The target is the beta chain of a bacterial serine dehydratase.

Target sequence: MTSSPFSVSVFDLFKIGIGPSSSHTVGPMIAARQFACYLQASVGLAAVHGVAVELFGSLSATGVGHGTDRAVLLGLAGHEPDRINPEQIAPAIAQIRSSGTLALLGTHTVPFIEKEHLLFRRKSLPLHPNGMCFHAVNAQGEEIATREYYSVGGGFVIDATGERVLNLAAGADADAETAC

Starting minibinder: SHVDAVVNKLKDPVRKGEMSAEDFAFILRAMLKSGQITLEQAIEILEKALKLGLMTREQFEKFREQVIKQDKELNQ

Co-folded model of the target and the binder:
């Protein structure tokens, strides 16, 4: 009989995803969600049969300790750092891990096995230690999208492939492409 | 102004230590590359950041050179 102790304590659940680590948790969640929104706006989620994420540099080296792995899962599933219900974090992660599937933006299910699709690279990307690269494939396994992001602190993310800085718009509604 | 909006959004993360002055400058170079700001706006943002104590004079001169150099490369 498993006593089912938390793999992460209840206190750790409240530390993740809602503000404490802007560069290792908040930023990666924003980047992951932005990638899923990009897929919806570009190729369409129905064309996506798989996704993978590569973490680099500091995100790779220390990410698990900061909850970067969980932040990426939550972001791909459509959660936002400032709106996620803390009580839903553990159930959402458990569902993804136990099923081996992830519903992009909560609407389109793909296979997602962390050991295969969330990869930790020893190298850094060229521009910043907190680099990430996201990939999507079609039914034939061909790559149909790839985006590169950097989490630069304060909850700000640079979309290097899209050549824009997220969450730094001066107006009320920034960019329709980023607003999904 | 747009310059003031950018400074206001970035100053607190820098003061809290969530973002280094180098990260601040990196964001400005990314905004310049993307067309979200002009070279004049990038320099004005750096001048305001210096006045607010977000970076040293030495850092300011370095970052100013970087945005000027990048702008020249984008226009070639």
């Amino acid at each position: 009989m498993t006593s089912s102790p938390f793999s992460v304590s209840v206190f750790d659940l409240f530390k993740i995803g809602i503000g404490p680590s802007s560069s290792h948790t908040v930023g990666p969640m924003i980047a992951a969600r932005q990638f899923a929104c990009y897929l919806q706006a570009s190729v369409g989620l129905a064309a996506v049969h798989g996704v993978a994420v590569e973490l680099f540099g500091s995100l790779s080296a220390t990410g698990v300790g900061h909850g970067t792995d969980r932040a990426v899962l939550l972001g791909l599933a459509g959660h936002e750092p400032d709106r996620i219900n803390p009580e839903q974090i553990a159930p959402a992660i458990a569902q993804i891990r136990s099923s081996g599937t992830l519903a992009l933006l909560g609407t389109h299910t793909v296979p997602f096995i962390e050991k295969e699709h969330l990869l930790f690279r020893r190298k850094s990307l060229p521009l910043h230690p907190n680099g990430m690269c996201f990939h999507a494939v079609n039914a034939q396994g061909e790559e149909i999208a790839t985006r590169e992001y950097y989490s630069v602190g304060g909850g700000f993310v640079i979309d290097a492939t899209g050549e824009r800085v997220l969450n730094l718009a001066a107006g009320a509604d920034a960019d329709a492409e980023t607003a999904c | 102004s747009h310059v003031d909006a950018v400074v206001n959004k970035l100053k607190d993360p820098v003061r809290k230590g969530e973002m280094s002055a180098e990260d601040f400058a990196f964001i400005l170079r990314a905004m310049l590359k993307s067309g979200q700001i002009t070279l004049e706006q990038a320099i004005e943002i750096l001048e305001k950041a210096l006045k607010l104590g977000l970076m040293t004079r030495e850092q300011f001169e370095k970052f100013r050179e970087q945005v000027i150099k990048q702008d020249k490369e984008l226009n070639q």

Every structure and outcome described here is a computational prediction, not a measurement.

## Round 1: K33F

Lys33, in the binder's second helix, only grazes the target's Glu163. What happens when an aromatic ring takes its place?

Result: K33F is predicted to impair binding and is dropped. The variant has no reliable placement on the target. Losing a positive charge near the glutamate may contribute, though so faint a contact explains little.

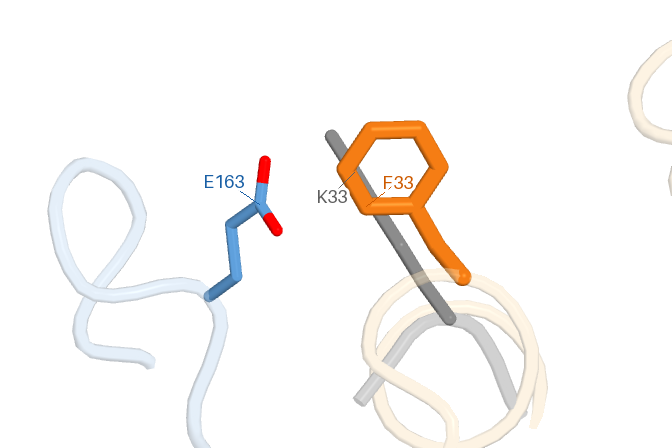
K33F beside the target's Glu163, with the old side chain in gray, the new one in orange and target residues in blue. These views use one predicted model apiece and draw its polar contacts as dashes; the description keeps to bonds found in a majority of the models.

## Round 2: L10A and M19L

Leu10, in the binder's first helix, rests against the target's Phe156 and Leu168, and the binder's loop residue Met19 also touches Phe156. How does the design fare with alanine and leucine there?

Result: The pair is predicted to improve binding, and both are kept. Ala10 retains only Phe156, while Leu19 covers the target's Val152, Gly153 and Phe156. Elsewhere, the binder's Lys9 reaches target Asn167, and its Asp23 reaches target Val152. Branched leucine may fit this nonpolar strand surface more snugly, but neither substitution can be credited alone.

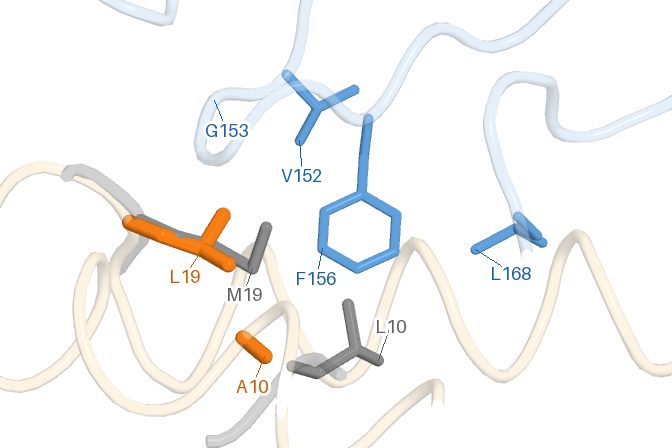
M19L and L10A with the target's Val152, Gly153, Phe156 and Leu168.

## Round 3: L19Y and S34Q

The binder's Leu19 lies on target Val152, Gly153 and Phe156, while its Ser34, in the second helix, brushes target Glu163 and Arg164. Is there room for larger side chains at both sites?

Result: This variant is predicted to bind far worse than the best design so far and is discarded. No dependable complex emerges. Tyrosine may be too bulky against the strand, although the glutamine could share the blame.

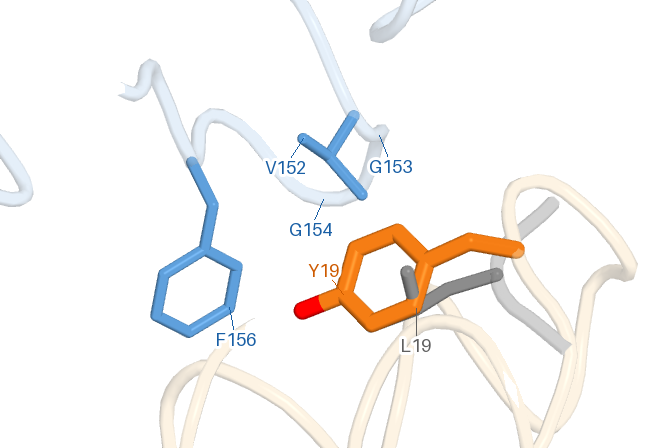
L19Y, laid onto the earlier design's pose, with the target's Val152, Gly153, Gly154 and Phe156.

## Round 4: D23Q and Q36K

Asp23, in the binder's second helix, hydrogen-bonds to target His128 and touches Val152. The binder's loop residue Gln36 lies against target Arg164 and Val165, hydrogen-bonding to the latter's backbone. Can other polar residues do these jobs?

Result: Together the substitutions are predicted to be very harmful, and neither stays. The binder's position becomes uncertain. Both hydrogen bonds are at risk, and lysine brings a positive charge near Arg164, so either change could be responsible.

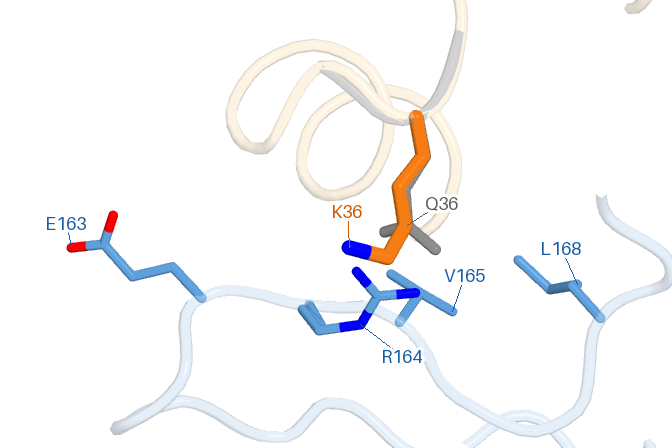
Q36K, overlaid on the earlier design's pose, with the target's Glu163, Arg164, Val165 and Leu168.

## Round 5: E18L and D23G

The binder's Glu18, in a loop, skims target Ser22 and Gly153, and its Asp23 holds the hydrogen bond to target His128. What follows from removing both acids?

Result: The change is predicted to impair binding severely and is rejected. The variant finds no clear binding position. Glycine cannot make the side-chain hydrogen bond and tends to loosen helices, but its effect cannot be separated from the leucine's.

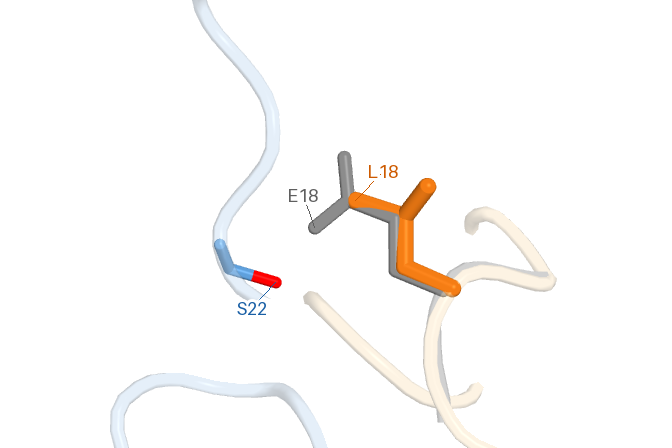
E18L, superposed on the earlier design's pose, near the target's Ser22.

## Round 6: P13L

Pro13, in the binder's first helix, sits against the target's Gly154. Would leucine serve here?

Result: With P13L the design is predicted to bind much worse, so proline stays. The modelled complex is unreliable. Proline's compact ring probably suits a close approach to the glycine backbone, and it may also shape the binder's helix.

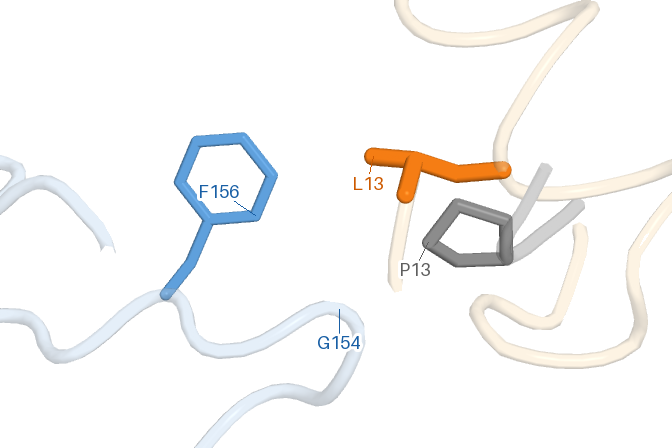
P13L with the target's Gly154 and Phe156.

## Round 7: F26S

Phe26, in the binder's second helix, leans on the target's Ile158. What does a small polar residue do in its place?

Result: F26S is predicted to be very harmful and is set aside. No convincing arrangement of the two chains appears. Serine likely offers too little nonpolar surface to cover the isoleucine.

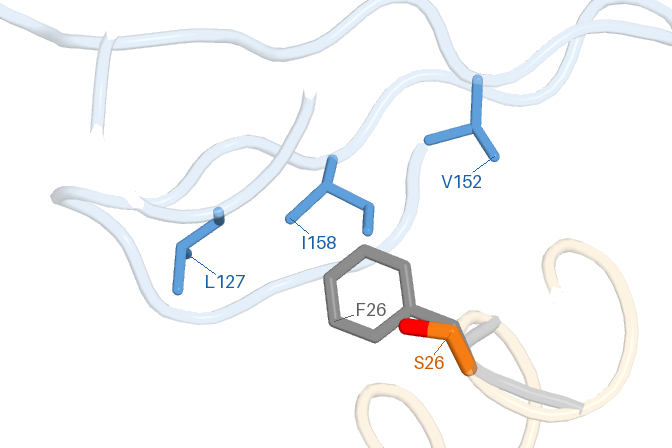
F26S, laid onto the earlier design's pose, with the target's Leu127, Val152 and Ile158.

## Round 8: E18D

The binder's Glu18 makes only glancing contact with target Ser22 and Gly153. Does shortening it by one carbon matter?

Result: The shorter acid is predicted to be helpful, and E18D joins the best design so far. Asp18 brushes the same two target residues and also Gly154. These light contacts do not explain the gain, though aspartate may suit the shape of the binder's loop.

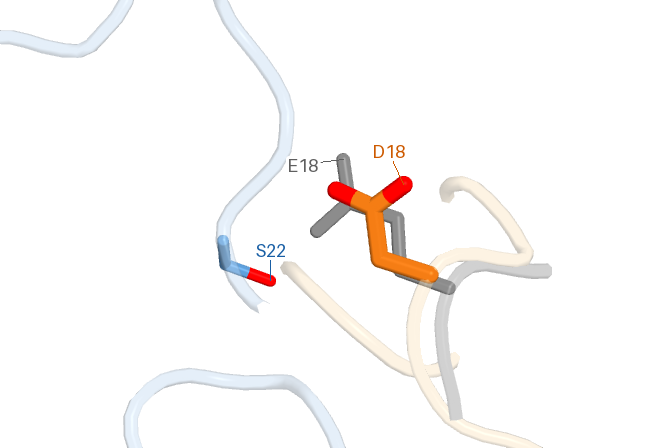
E18D near the target's Ser22.

## Round 9: Q36E

The binder's Gln36 rests on target Arg164 and Val165 and hydrogen-bonds to the Val165 backbone. How does glutamate, similar in shape but charged, compare?

Result: Q36E is predicted to impair binding greatly, and glutamine is retained. The variant cannot be placed with confidence. Glutamate lacks the amide's hydrogen-bond donor, which may matter more than any attraction to Arg164.

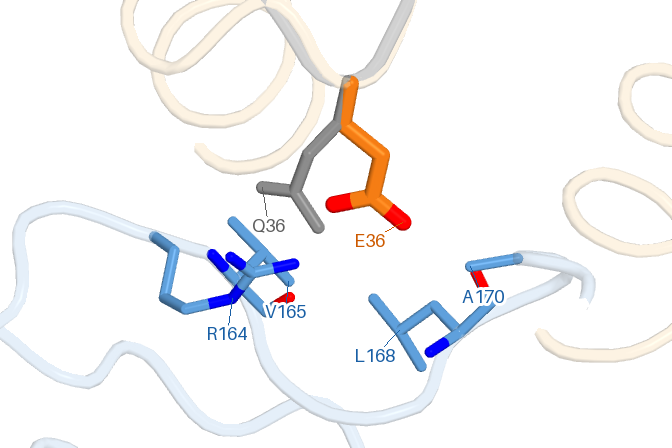
Q36E, overlaid on the earlier design's pose, with the target's Arg164, Val165, Leu168 and Ala170.

## Round 10: A5R and D23E

Ala5, in the binder's first helix, just reaches target Ala169, while the binder's Asp23 bonds to target His128 and touches Val152. What do longer, charged side chains bring?

Result: The doubly substituted design is predicted to bind far worse and is abandoned. It has no trustworthy position on the target. Glutamate keeps the charge but may overshoot His128, and the arginine's share is unknown.

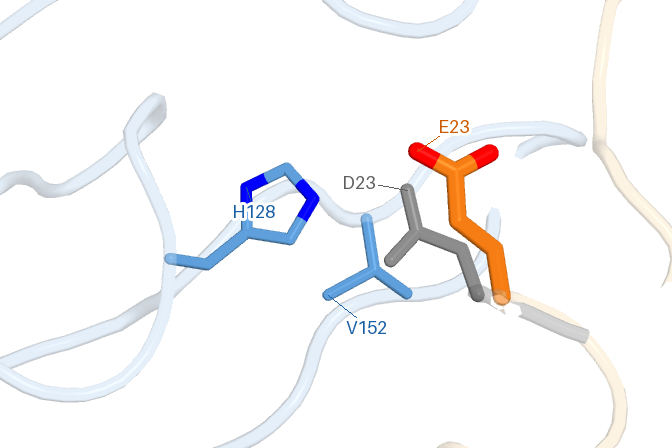
D23E with the target's His128 and Val152.

## Round 11: F26L

In the best design so far, the binder's Phe26 touches target Leu127, Val152 and Ile158. How does leucine compare with the ring?

Result: F26L is predicted to improve binding and is carried forward. Leu26 keeps Leu127 and Ile158 but gives up Val152. Taken with serine in round 7, this suggests that the site needs a sizeable nonpolar group, with leucine fitting more easily than phenylalanine.

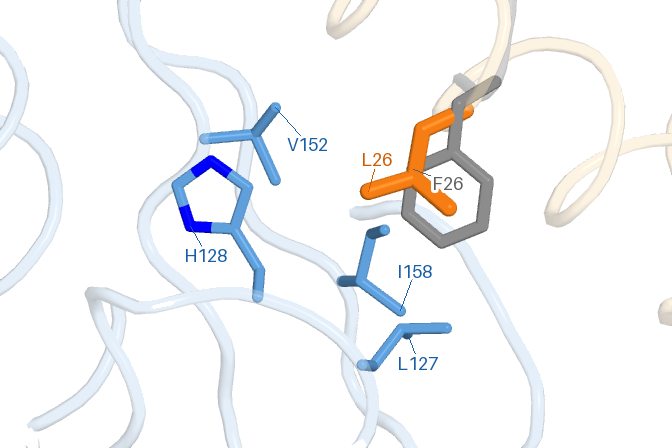
F26L with the target's Leu127, His128, Val152 and Ile158.

## Round 12: I27V

Ile27, in the binder's second helix, meets target Val152, Phe156 and Val165. What is the effect of trimming one carbon?

Result: The trimmed design is predicted to bind better and becomes the best design so far. Val27 keeps all three partners, and the binder's Asp23 now also presses against target His128. The smaller residue may let the helix settle closer.

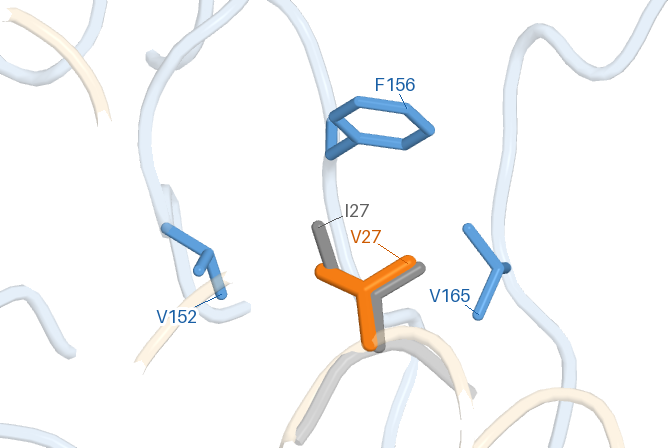
I27V with the target's Val152, Phe156 and Val165.

## Round 13: L19F

The binder's Leu19 now spans target Val152, Gly153, Gly154 and Phe156. Would phenylalanine suit that surface?

Result: L19F is predicted to be very harmful, so leucine remains. Phe19 touches the same residues, but the binder's Ala10, Leu26 and Gln36 lose target Phe156, His128 and Arg164, respectively. New contacts, including a salt bridge from binder Lys33 to target Glu163, do not compensate. The ring probably shifts the binder, consistent with the tyrosine variant in round 3.

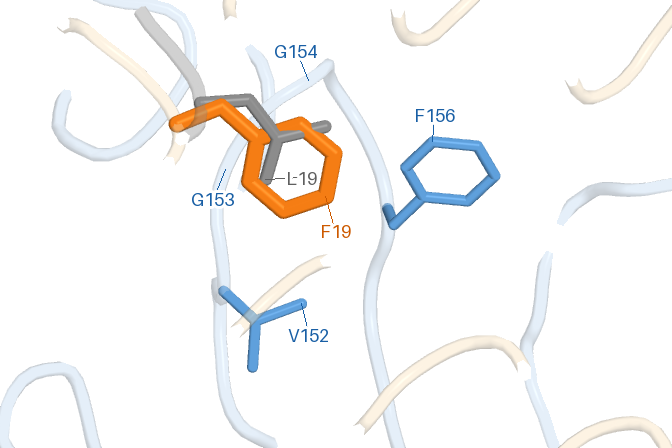
L19F with the target's Val152, Gly153, Gly154 and Phe156.

## Round 14: D23I

The binder's Asp23 both rests on and hydrogen-bonds to target His128. Can a nonpolar residue stand in?

Result: Isoleucine is predicted to impair binding sharply and is not kept. It touches target His128 and Val152 but makes no hydrogen bond. The binder's Leu26 also loses target Leu127 and His128, and its Val27 loses Val152. A short acid seems to anchor this helix, which fits all the earlier replacements of Asp23.

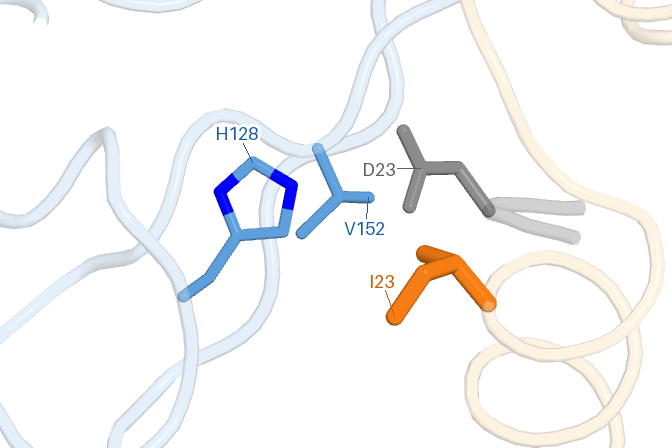
D23I with the target's His128 and Val152.

## Round 15: A5S

The binder's Ala5 has only a slight brush with target Ala169. What does adding a hydroxyl do?

Result: A5S is predicted to be harmless but no real gain, so alanine stays. Ser5 has no lasting target contact, and a few contacts shift elsewhere. This position probably lies at the margin of the interface.

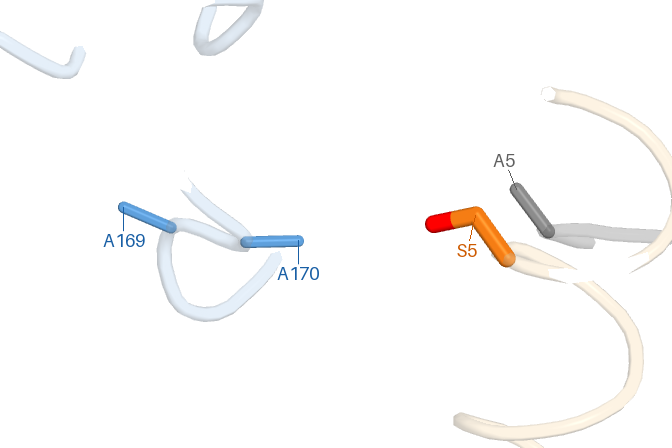
A5S near the target's Ala169 and Ala170.

## Round 16: A30L

Ala30, in the binder's second helix, sits on target Ile158. What comes of a larger nonpolar side chain?

Result: The A30L variant is predicted to bind worse and is dropped. Leu30 still touches Ile158, but the binder's Asp23 and Leu26 no longer pack against target His128, and its Val27 leaves target Val152. The extra bulk likely props the helix away.

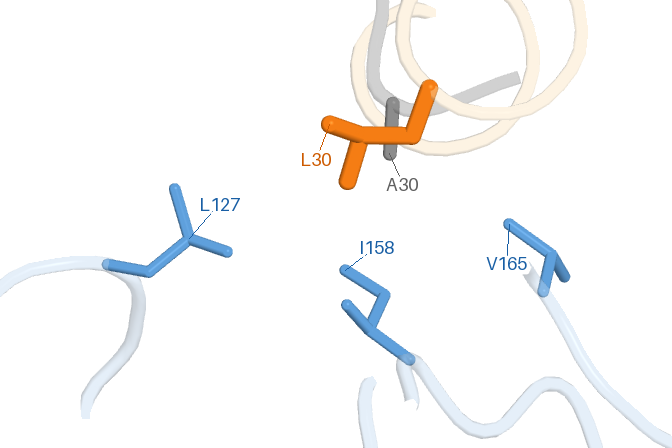
A30L with the target's Leu127, Ile158 and Val165.

## Round 17: D18K

The binder's Asp18 lightly touches target Pro20, Ser21, Ser22, Gly153 and Gly154. How does a long, positive side chain fare?

Result: D18K is predicted to be very harmful, and aspartate is retained. Lys18 grazes target Val152, Gly153 and Gly154 instead, while the binder's Asp23 and Gln36 lose packing against target His128 and Arg164. A short acid may suit the nearby serines and backbone, though such faint contacts leave the cause uncertain.

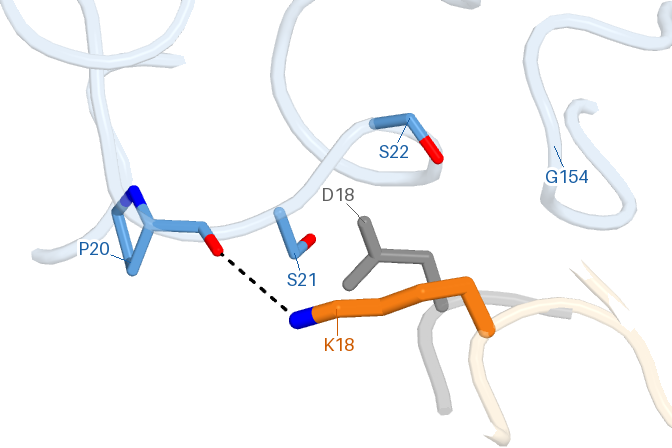
D18K with the target's Pro20, Ser21, Ser22 and Gly154.

## What this target wants

The best design overall carries L10A, E18D, M19L, F26L and I27V. It is predicted to bind far better than the starting design, with a confidently modelled interface.

Final sequence: SHVDAVVNKAKDPVRKGDLSAEDFALVLRAMLKSGQITLEQAIEILEKALKLGLMTREQFEKFREQVIKQDKELNQ

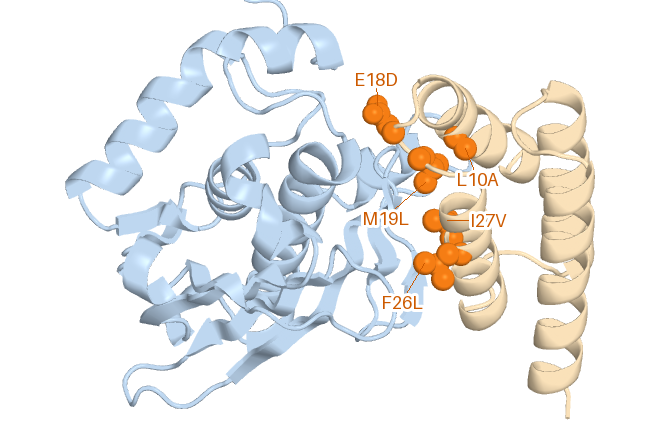
The final complex, with the target in pale blue, the binder in pale orange and side chains that differ from the start as orange spheres.

The predictions favor modest nonpolar side chains over the target's Val152, Phe156, Ile158 and Val165: leucine at binder positions 19 and 26, valine at 27 and alanine at 30. The binder's Pro13 fits against target Gly154. Its Lys9 and Ala10 on target Phe156, and Met31 on Val165 and Leu168, complete the surface, though none was varied alone.

They also favor two polar anchors on the binder, Asp23 bonded to target His128 and Gln36 bonded to the target's Val165 backbone, along with aspartate at binder position 18. The changes to avoid in the binder are aromatic rings at 19 or 33, extra bulk at 13 or 30, serine at 26, lysine at 18, and replacement of either anchor, even by a close chemical relative.